The binder, a nanobody, covers a patch of helices, loops and strand on a VOC family protein from Verrucomicrobiae, where small and hydrophobic side chains mix with charged ones. Every structure and binding effect here is a computed prediction, not a measurement.

Target sequence: MSPRPNLTVLRCTDIDVSAAFYRLLGLEFENHRHGTGPDHYAASDRTWTFELYPASAKFPVSQSTRIGFAVDSCDEIAERLQAAGFSLDADPADSPWGRRAVAIDPDGHRVELSSVIST

Starting nanobody: QVQLVESGGGLVQAGGSLRLSCAASGATSILNGMTWFRQAPGKEREFVAAVNKDGSLTTYLPSVKGRFTISRDNAKNTVYLQMSSLKPEDTAVYYCGGGARGPDGKTVDLFYWGQGTQVTVSS

This is the structural model for those sequences.
């Protein structure tokens, strides 16, 4: 059986700020705690889990990480992010891989948004 | 610090209207974009509308576009959500949110939420 990605964990300076950002993408989070571990947010579908954990000295914010999300309209998501005060690294534009934008999350992670090119 | 307080929720019949207010107090000069989210029973918080600092850019959840209007009055430090043609599906707790840049001015590193105001739309 071929392996496939099923979990992504980001370390965040402030998980509440990060959750606000990723909710604008359309993610739905549950607040979780496992045993004595830290509170975190988790967004899941049937095959994949995306989690926001607090950073610490042992688990700092990642450097140079890029994460991609396929969305219905990267133009609409980019507009939501800008209206809410978040920044883009690249405005929506057509590319060989579809309609694409790059946002900057609260910790500086590059978040690639892709959607189908519209007419 | 900034505090956000929502008001204007209530019970209304389908087809009715409500205006929600989000009053900001404290160090409000650090606020940038302002948003409305809502949380229906048994569901997670979802985006409804946002407005940038000078009011020049507004955006809406597609299902509310044309029915809801977000605006802000920076002199009063207040953001509004005018809701018209309300449907039972709009029933939720509505939360005001505001992102703020930290002291370095580069990224949003603070996000403030209000307590929420209940909107109930009866059929």

Numbering is sequential along each chain, not by an antibody scheme. Replacements are always in the binder, and each mutant is compared with the baseline, the best design so far.

## L57P + F111Y

Q: In CDR2, Leu57 rests on target Gln82 and Ala83; in CDR3, Phe111 rests on target Val17 and Ala20. Does L57P + F111Y lose or gain predicted affinity?

A: It loses heavily, and no reliable pose emerges. Proline constrains the backbone and tyrosine brings a hydroxyl to a hydrophobic patch; either could be responsible.

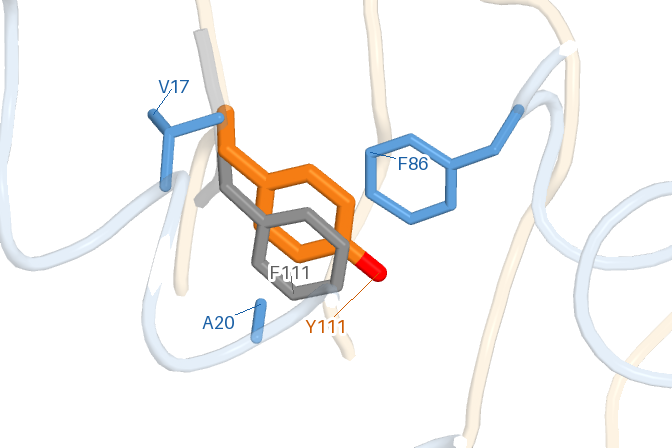
F111Y beside target Val17, Ala20 and Phe86, with the old side chain gray, the new one orange and the target blue. These views use one predicted model apiece and draw its polar contacts as dashes; the text goes by what most predictions agree on, which may be fewer bonds.

## L57K + F111L

Q: L57K + F111L changes the same two packing residues. True or false: predicted binding stays about equal?

A: False; it is far weaker, with no dependable pose. Charge at 57 or the missing ring at 111 may spoil the packing.

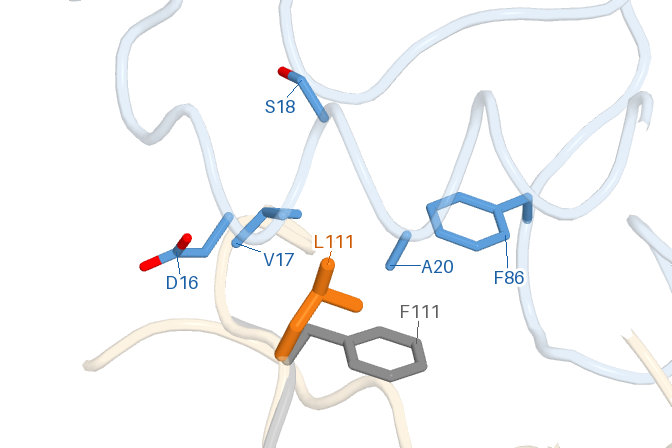
F111L, overlaid on the baseline pose, near target Val17, Ala20 and Phe86.

## G33V

Q: Gly33 in CDR1 grazes target Ala83, Ala84 and Gly85. If we make G33V, do we lose predicted affinity?

A: Yes, sharply, and the binder cannot be placed with confidence. There is probably too little room for a branched side chain.

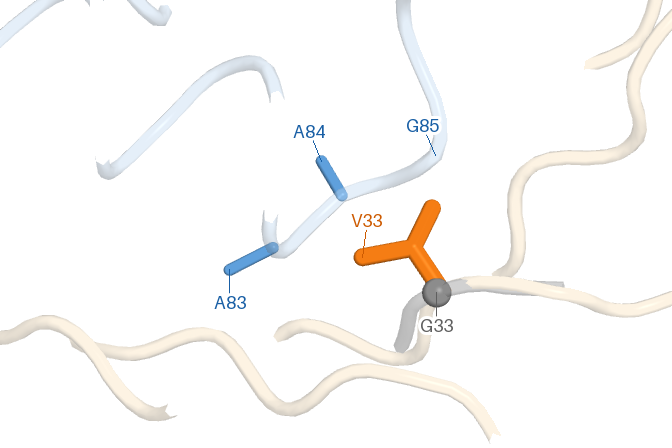
G33V, overlaid on the baseline pose, near target Ala83, Ala84 and Gly85.

## A50Y + D109F

Q: Ala50 in CDR2 sits against target Ala83, and Asp109 in CDR3 brushes target Val17. Which way does A50Y + D109F move predicted affinity?

A: Far down, leaving the pose uncertain. Tyrosine may overfill the alanine's space, though D109F could also contribute.

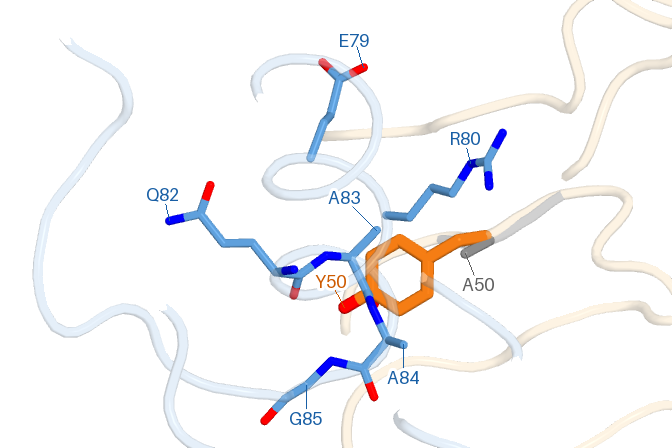
A50Y, overlaid on the baseline pose, near target Arg80, Ala83 and Ala84.

## L57S + F111L

Q: L57S + F111L alters the residues covering target Gln82 and Ala83, and Val17 and Ala20. True or false: modelled binding matches the baseline?

A: False; it is much weaker, without a trustworthy pose. Both side chains shrink, plausibly giving up hydrophobic contact.

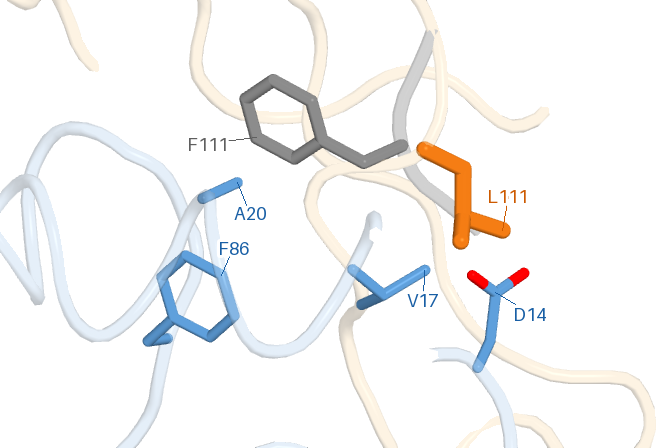
F111L, overlaid on the baseline pose, near target Val17, Ala20 and Phe86.

## T107D

Q: Thr107 in CDR3 lightly touches target Pro106. Does T107D cost predicted affinity?

A: No, affinity holds about level. Asp107 hydrogen-bonds to target Ser87, perhaps only replacing bonds to water. The baseline keeps threonine.

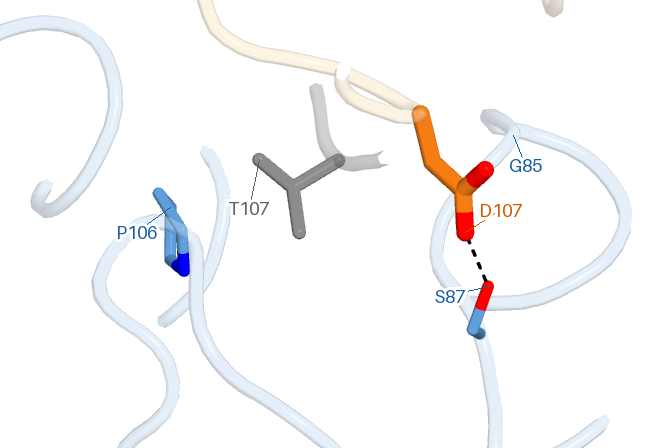
T107D near target Gly85, Ser87 and Pro106.

## G33A + R101H

Q: Gly33 skims target Ala83 to Gly85, and Arg101 in CDR3 skims target Gly85 and Ser87. Does G33A + R101H lose or gain computed affinity?

A: It loses a great deal, and no convincing pose is found. Even a methyl may crowd position 33, but the histidine's share is unknown.

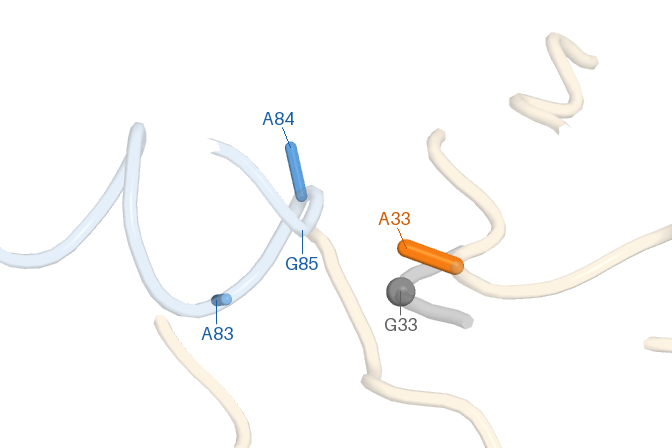
G33A near target Ala83, Ala84 and Gly85.

## A100R + L110Y

Q: In CDR3, Ala100 has no stable target contact and Leu110 grazes target Val17. True or false: A100R + L110Y leaves predicted binding about equal?

A: False; the mutant is predicted to bind better and becomes the baseline. Arg100 still lacks a steady partner, while Tyr110 brushes target Asp14 and Val17. These faint contacts do not explain the gain or single out either replacement.

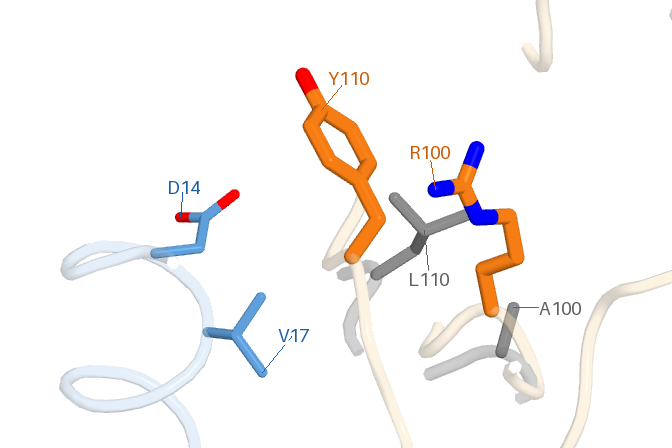
A100R + L110Y with target Asp14 and Val17.

## G33M + T35M

Q: In CDR1, Gly33 lies by target Ala83 to Gly85, and Thr35 leans on target Ala84. If we make G33M + T35M, does predicted affinity fall?

A: Yes, it falls. Both methionines reach target Phe86, and Met33 also meets Gly85, but the binder shifts. Framework Phe37 trades target Arg23 and Leu24 for Ala20, and framework Glu44 leaves target Glu28. The added bulk seems to displace the binder.

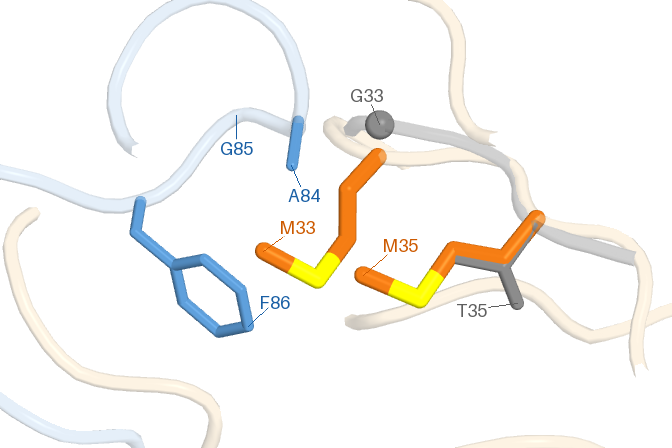
G33M + T35M near target Ala84, Gly85 and Phe86, with the baseline overlaid on the mutant's pose.

## R101K + Y110F

Q: Arg101 now has no consistent target contact, and Tyr110 brushes target Asp14 and Val17. Does R101K + Y110F lose or gain predicted affinity?

A: Neither, so the baseline stands. Lys101 hydrogen-bonds to the target's Gly85 backbone, Phe110 keeps the light contacts, and binder Glu44 gains a salt bridge to target Arg23. Preserving the charge and the ring may explain the tolerance.

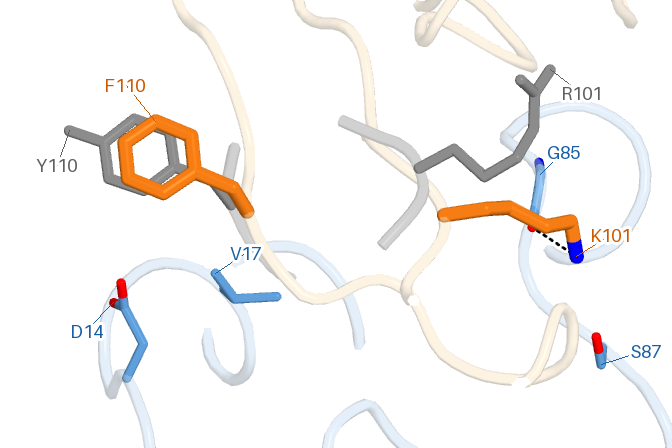
R101K + Y110F with target Asp14, Val17, Gly85 and Ser87.

## L57A

Q: L57A changes only the leucine lying on target Gln82 and Ala83. True or false: computed binding is about the same?

A: False; it is far weaker, and no pose is reliable. Leucine's hydrophobic reach appears important, which could also account for the earlier losses involving position 57.

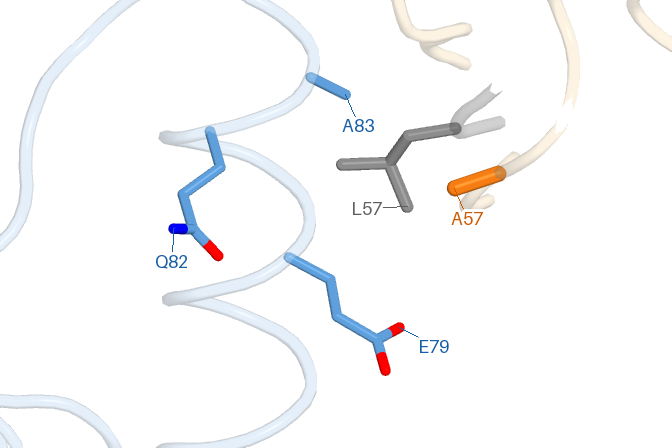
L57A near target Glu79, Gln82 and Ala83.

## G33L

Q: If G33L replaces the glycine beside target Ala83, Ala84 and Gly85, do we lose predicted affinity?

A: Yes, by a wide margin. The binder docks differently, with Leu33 on target Thr13, Asp14, Val17 and Pro106. Every mutant with a side chain here has fared worse, suggesting that the original pose needs glycine's small size or backbone freedom.

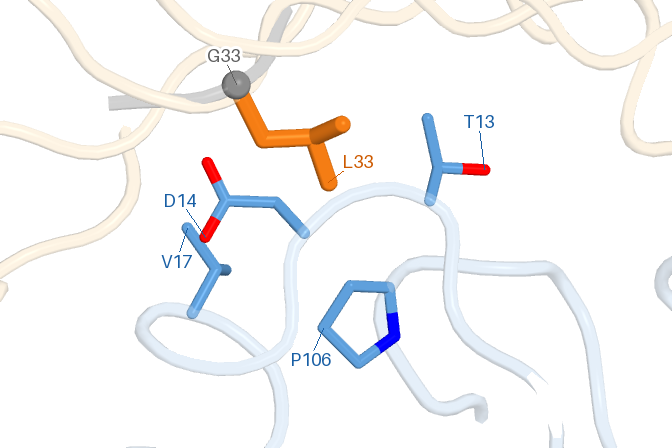
G33L near target Thr13, Asp14, Val17 and Pro106, with the baseline overlaid on the mutant's pose.

## G99V

Q: Gly99 in CDR3 makes no lasting target contact. Does G99V lose or gain predicted affinity?

A: It gains, and becomes the baseline. Val99 nestles against target Ala84, Gly85 and Phe86, apparently filling a gap with hydrophobic surface. Binder Arg101 now hydrogen-bonds to the Gly85 backbone and binder Lys106 meets target Ile104, although some contacts lapse, including binder Thr35 with Ala84.

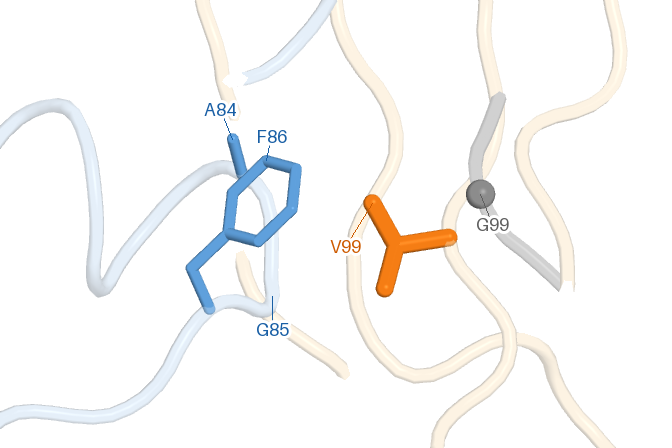
G99V with target Ala84, Gly85 and Phe86.

## F111L

Q: Phe111 covers target Val17 and Ala20. True or false: F111L alone leaves predicted binding about equal?

A: False; it weakens. Leu111 holds Val17 but loses Ala20, and a new hydrogen bond from binder Arg101 to target Ser87 does not compensate. The ring probably spans this helix surface better.

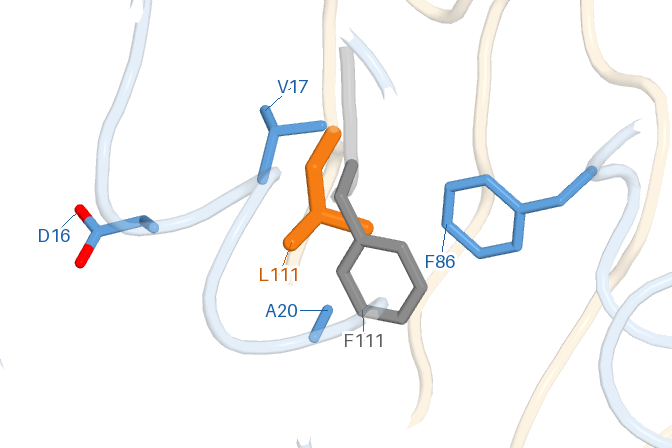
F111L near target Val17, Ala20 and Phe86.

## K106D

Q: Lys106 in CDR3 lies against target Ile104 and hydrogen-bonds through its backbone to target Ser87. Does K106D cost modelled affinity?

A: Yes, affinity drops. Asp106 keeps the Ile104 contact, while hydrogen bonding to Ser87 passes to binder Arg101 and Gly105. A negative charge may be unwelcome near the target's Asp105 and Asp107.

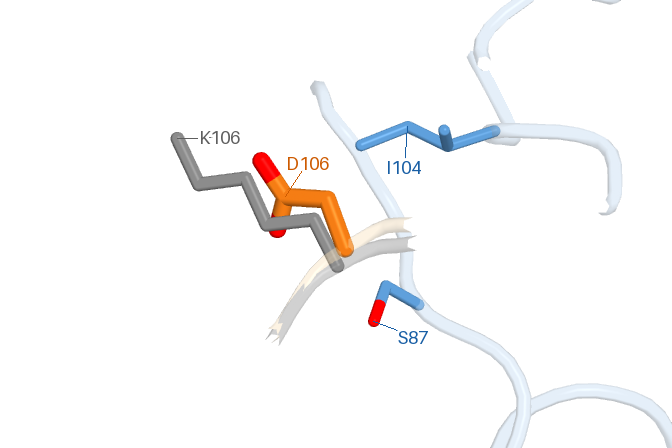
K106D near target Ser87 and Ile104.

## G105E + Y110R

Q: In CDR3, Gly105 just reaches target Ser87 and Tyr110 just reaches target Val17. Which way does G105E + Y110R move predicted affinity?

A: Down. The Glu105 backbone and binder Arg101 both hydrogen-bond to Ser87, but Arg110 finds no steady contact. Losing the ring or the glycine's flexibility could be the cause.

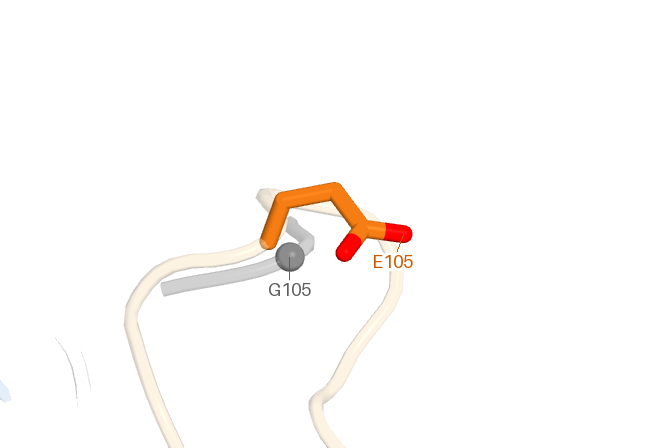
G105E, with no target residue close enough to be drawn.

## T107P

Q: Thr107 now rests on target Pro106. True or false: T107P and the baseline are predicted to bind about equally?

A: False; the mutant is predicted to bind worse. Pro107 contacts target Pro106 and Asp107, but binder Lys106 lets go of target Ser87 and Ile104, and binder Thr59 loses its hydrogen bond to target Glu79. Proline likely reshapes the loop, outweighing a few contacts gained elsewhere.

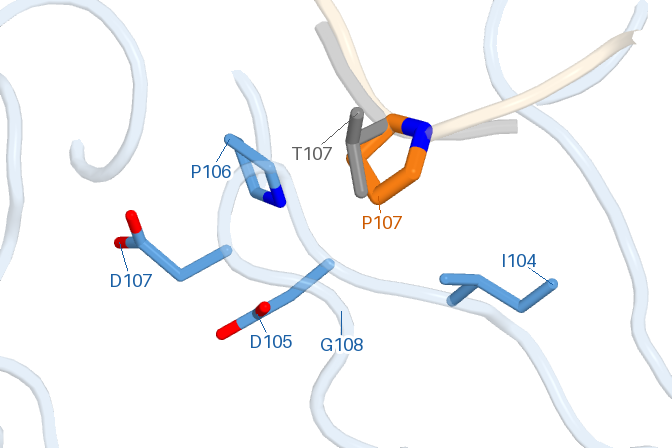
T107P near target Ile104, Pro106 and Asp107.

## N32Q

Q: Asn32 in CDR1 grazes target Gly85. If we make N32Q, do we lose predicted affinity?

A: No, it is essentially unchanged, and the baseline keeps asparagine. Gln32 makes the same faint contact, so the extra length seems to matter little.

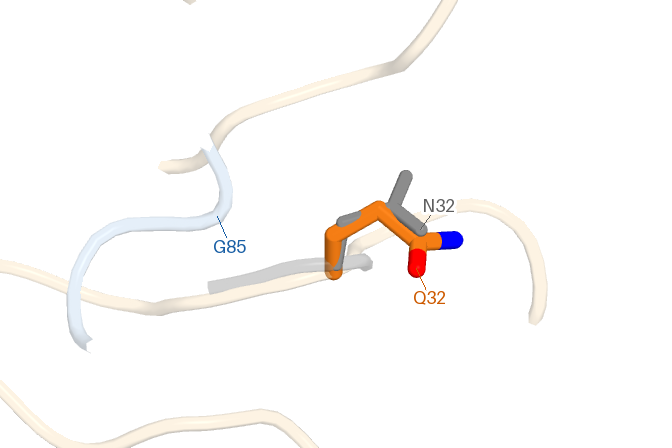
N32Q near target Gly85.

## The overall design

The best design carries G99V + A100R + L110Y. It is predicted to bind far better than the starting nanobody, with a confidently modelled interface.

Final sequence: QVQLVESGGGLVQAGGSLRLSCAASGATSILNGMTWFRQAPGKEREFVAAVNKDGSLTTYLPSVKGRFTISRDNAKNTVYLQMSSLKPEDTAVYYCGGVRRGPDGKTVDYFYWGQGTQVTVSS

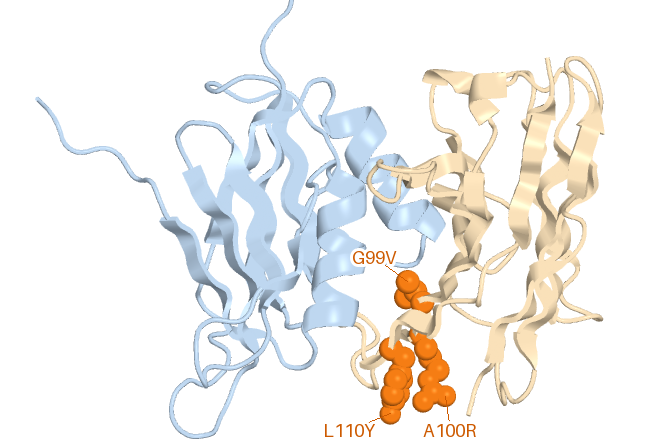
The final complex, with the target pale blue, the binder pale orange and side chains that differ from the start as orange spheres.

## What this target wants

The predictions favor close packing along target Glu79 to Phe86. Binder Leu57 supplies a substantial hydrophobic side chain and Val99 a compact one, while Gly33 and probably Ala50 should stay small. Binder Asn52 pairs backbones with target Ala83, Thr59 hydrogen-bonds to target Glu79, and Arg101 to the target's Gly85 and Phe86 backbone.

On the neighboring helix, they favor binder Phe111 across target Val17 and Ala20, with framework Phe37 and Phe47 on target Leu24. Binder Lys106, Thr107 and Val108 hold the target's Ser87, Ile104 and Pro106. Arg100 with an aromatic residue at 110 also fares well, though their separate roles are unresolved.

The predictions argue against adding a side chain at binder position 33, shrinking 57 or 111, or placing aspartate at 106 or proline at 107. An extra hydrogen bond alone does not promise stronger predicted binding; filling unused space while preserving the pose looks more useful.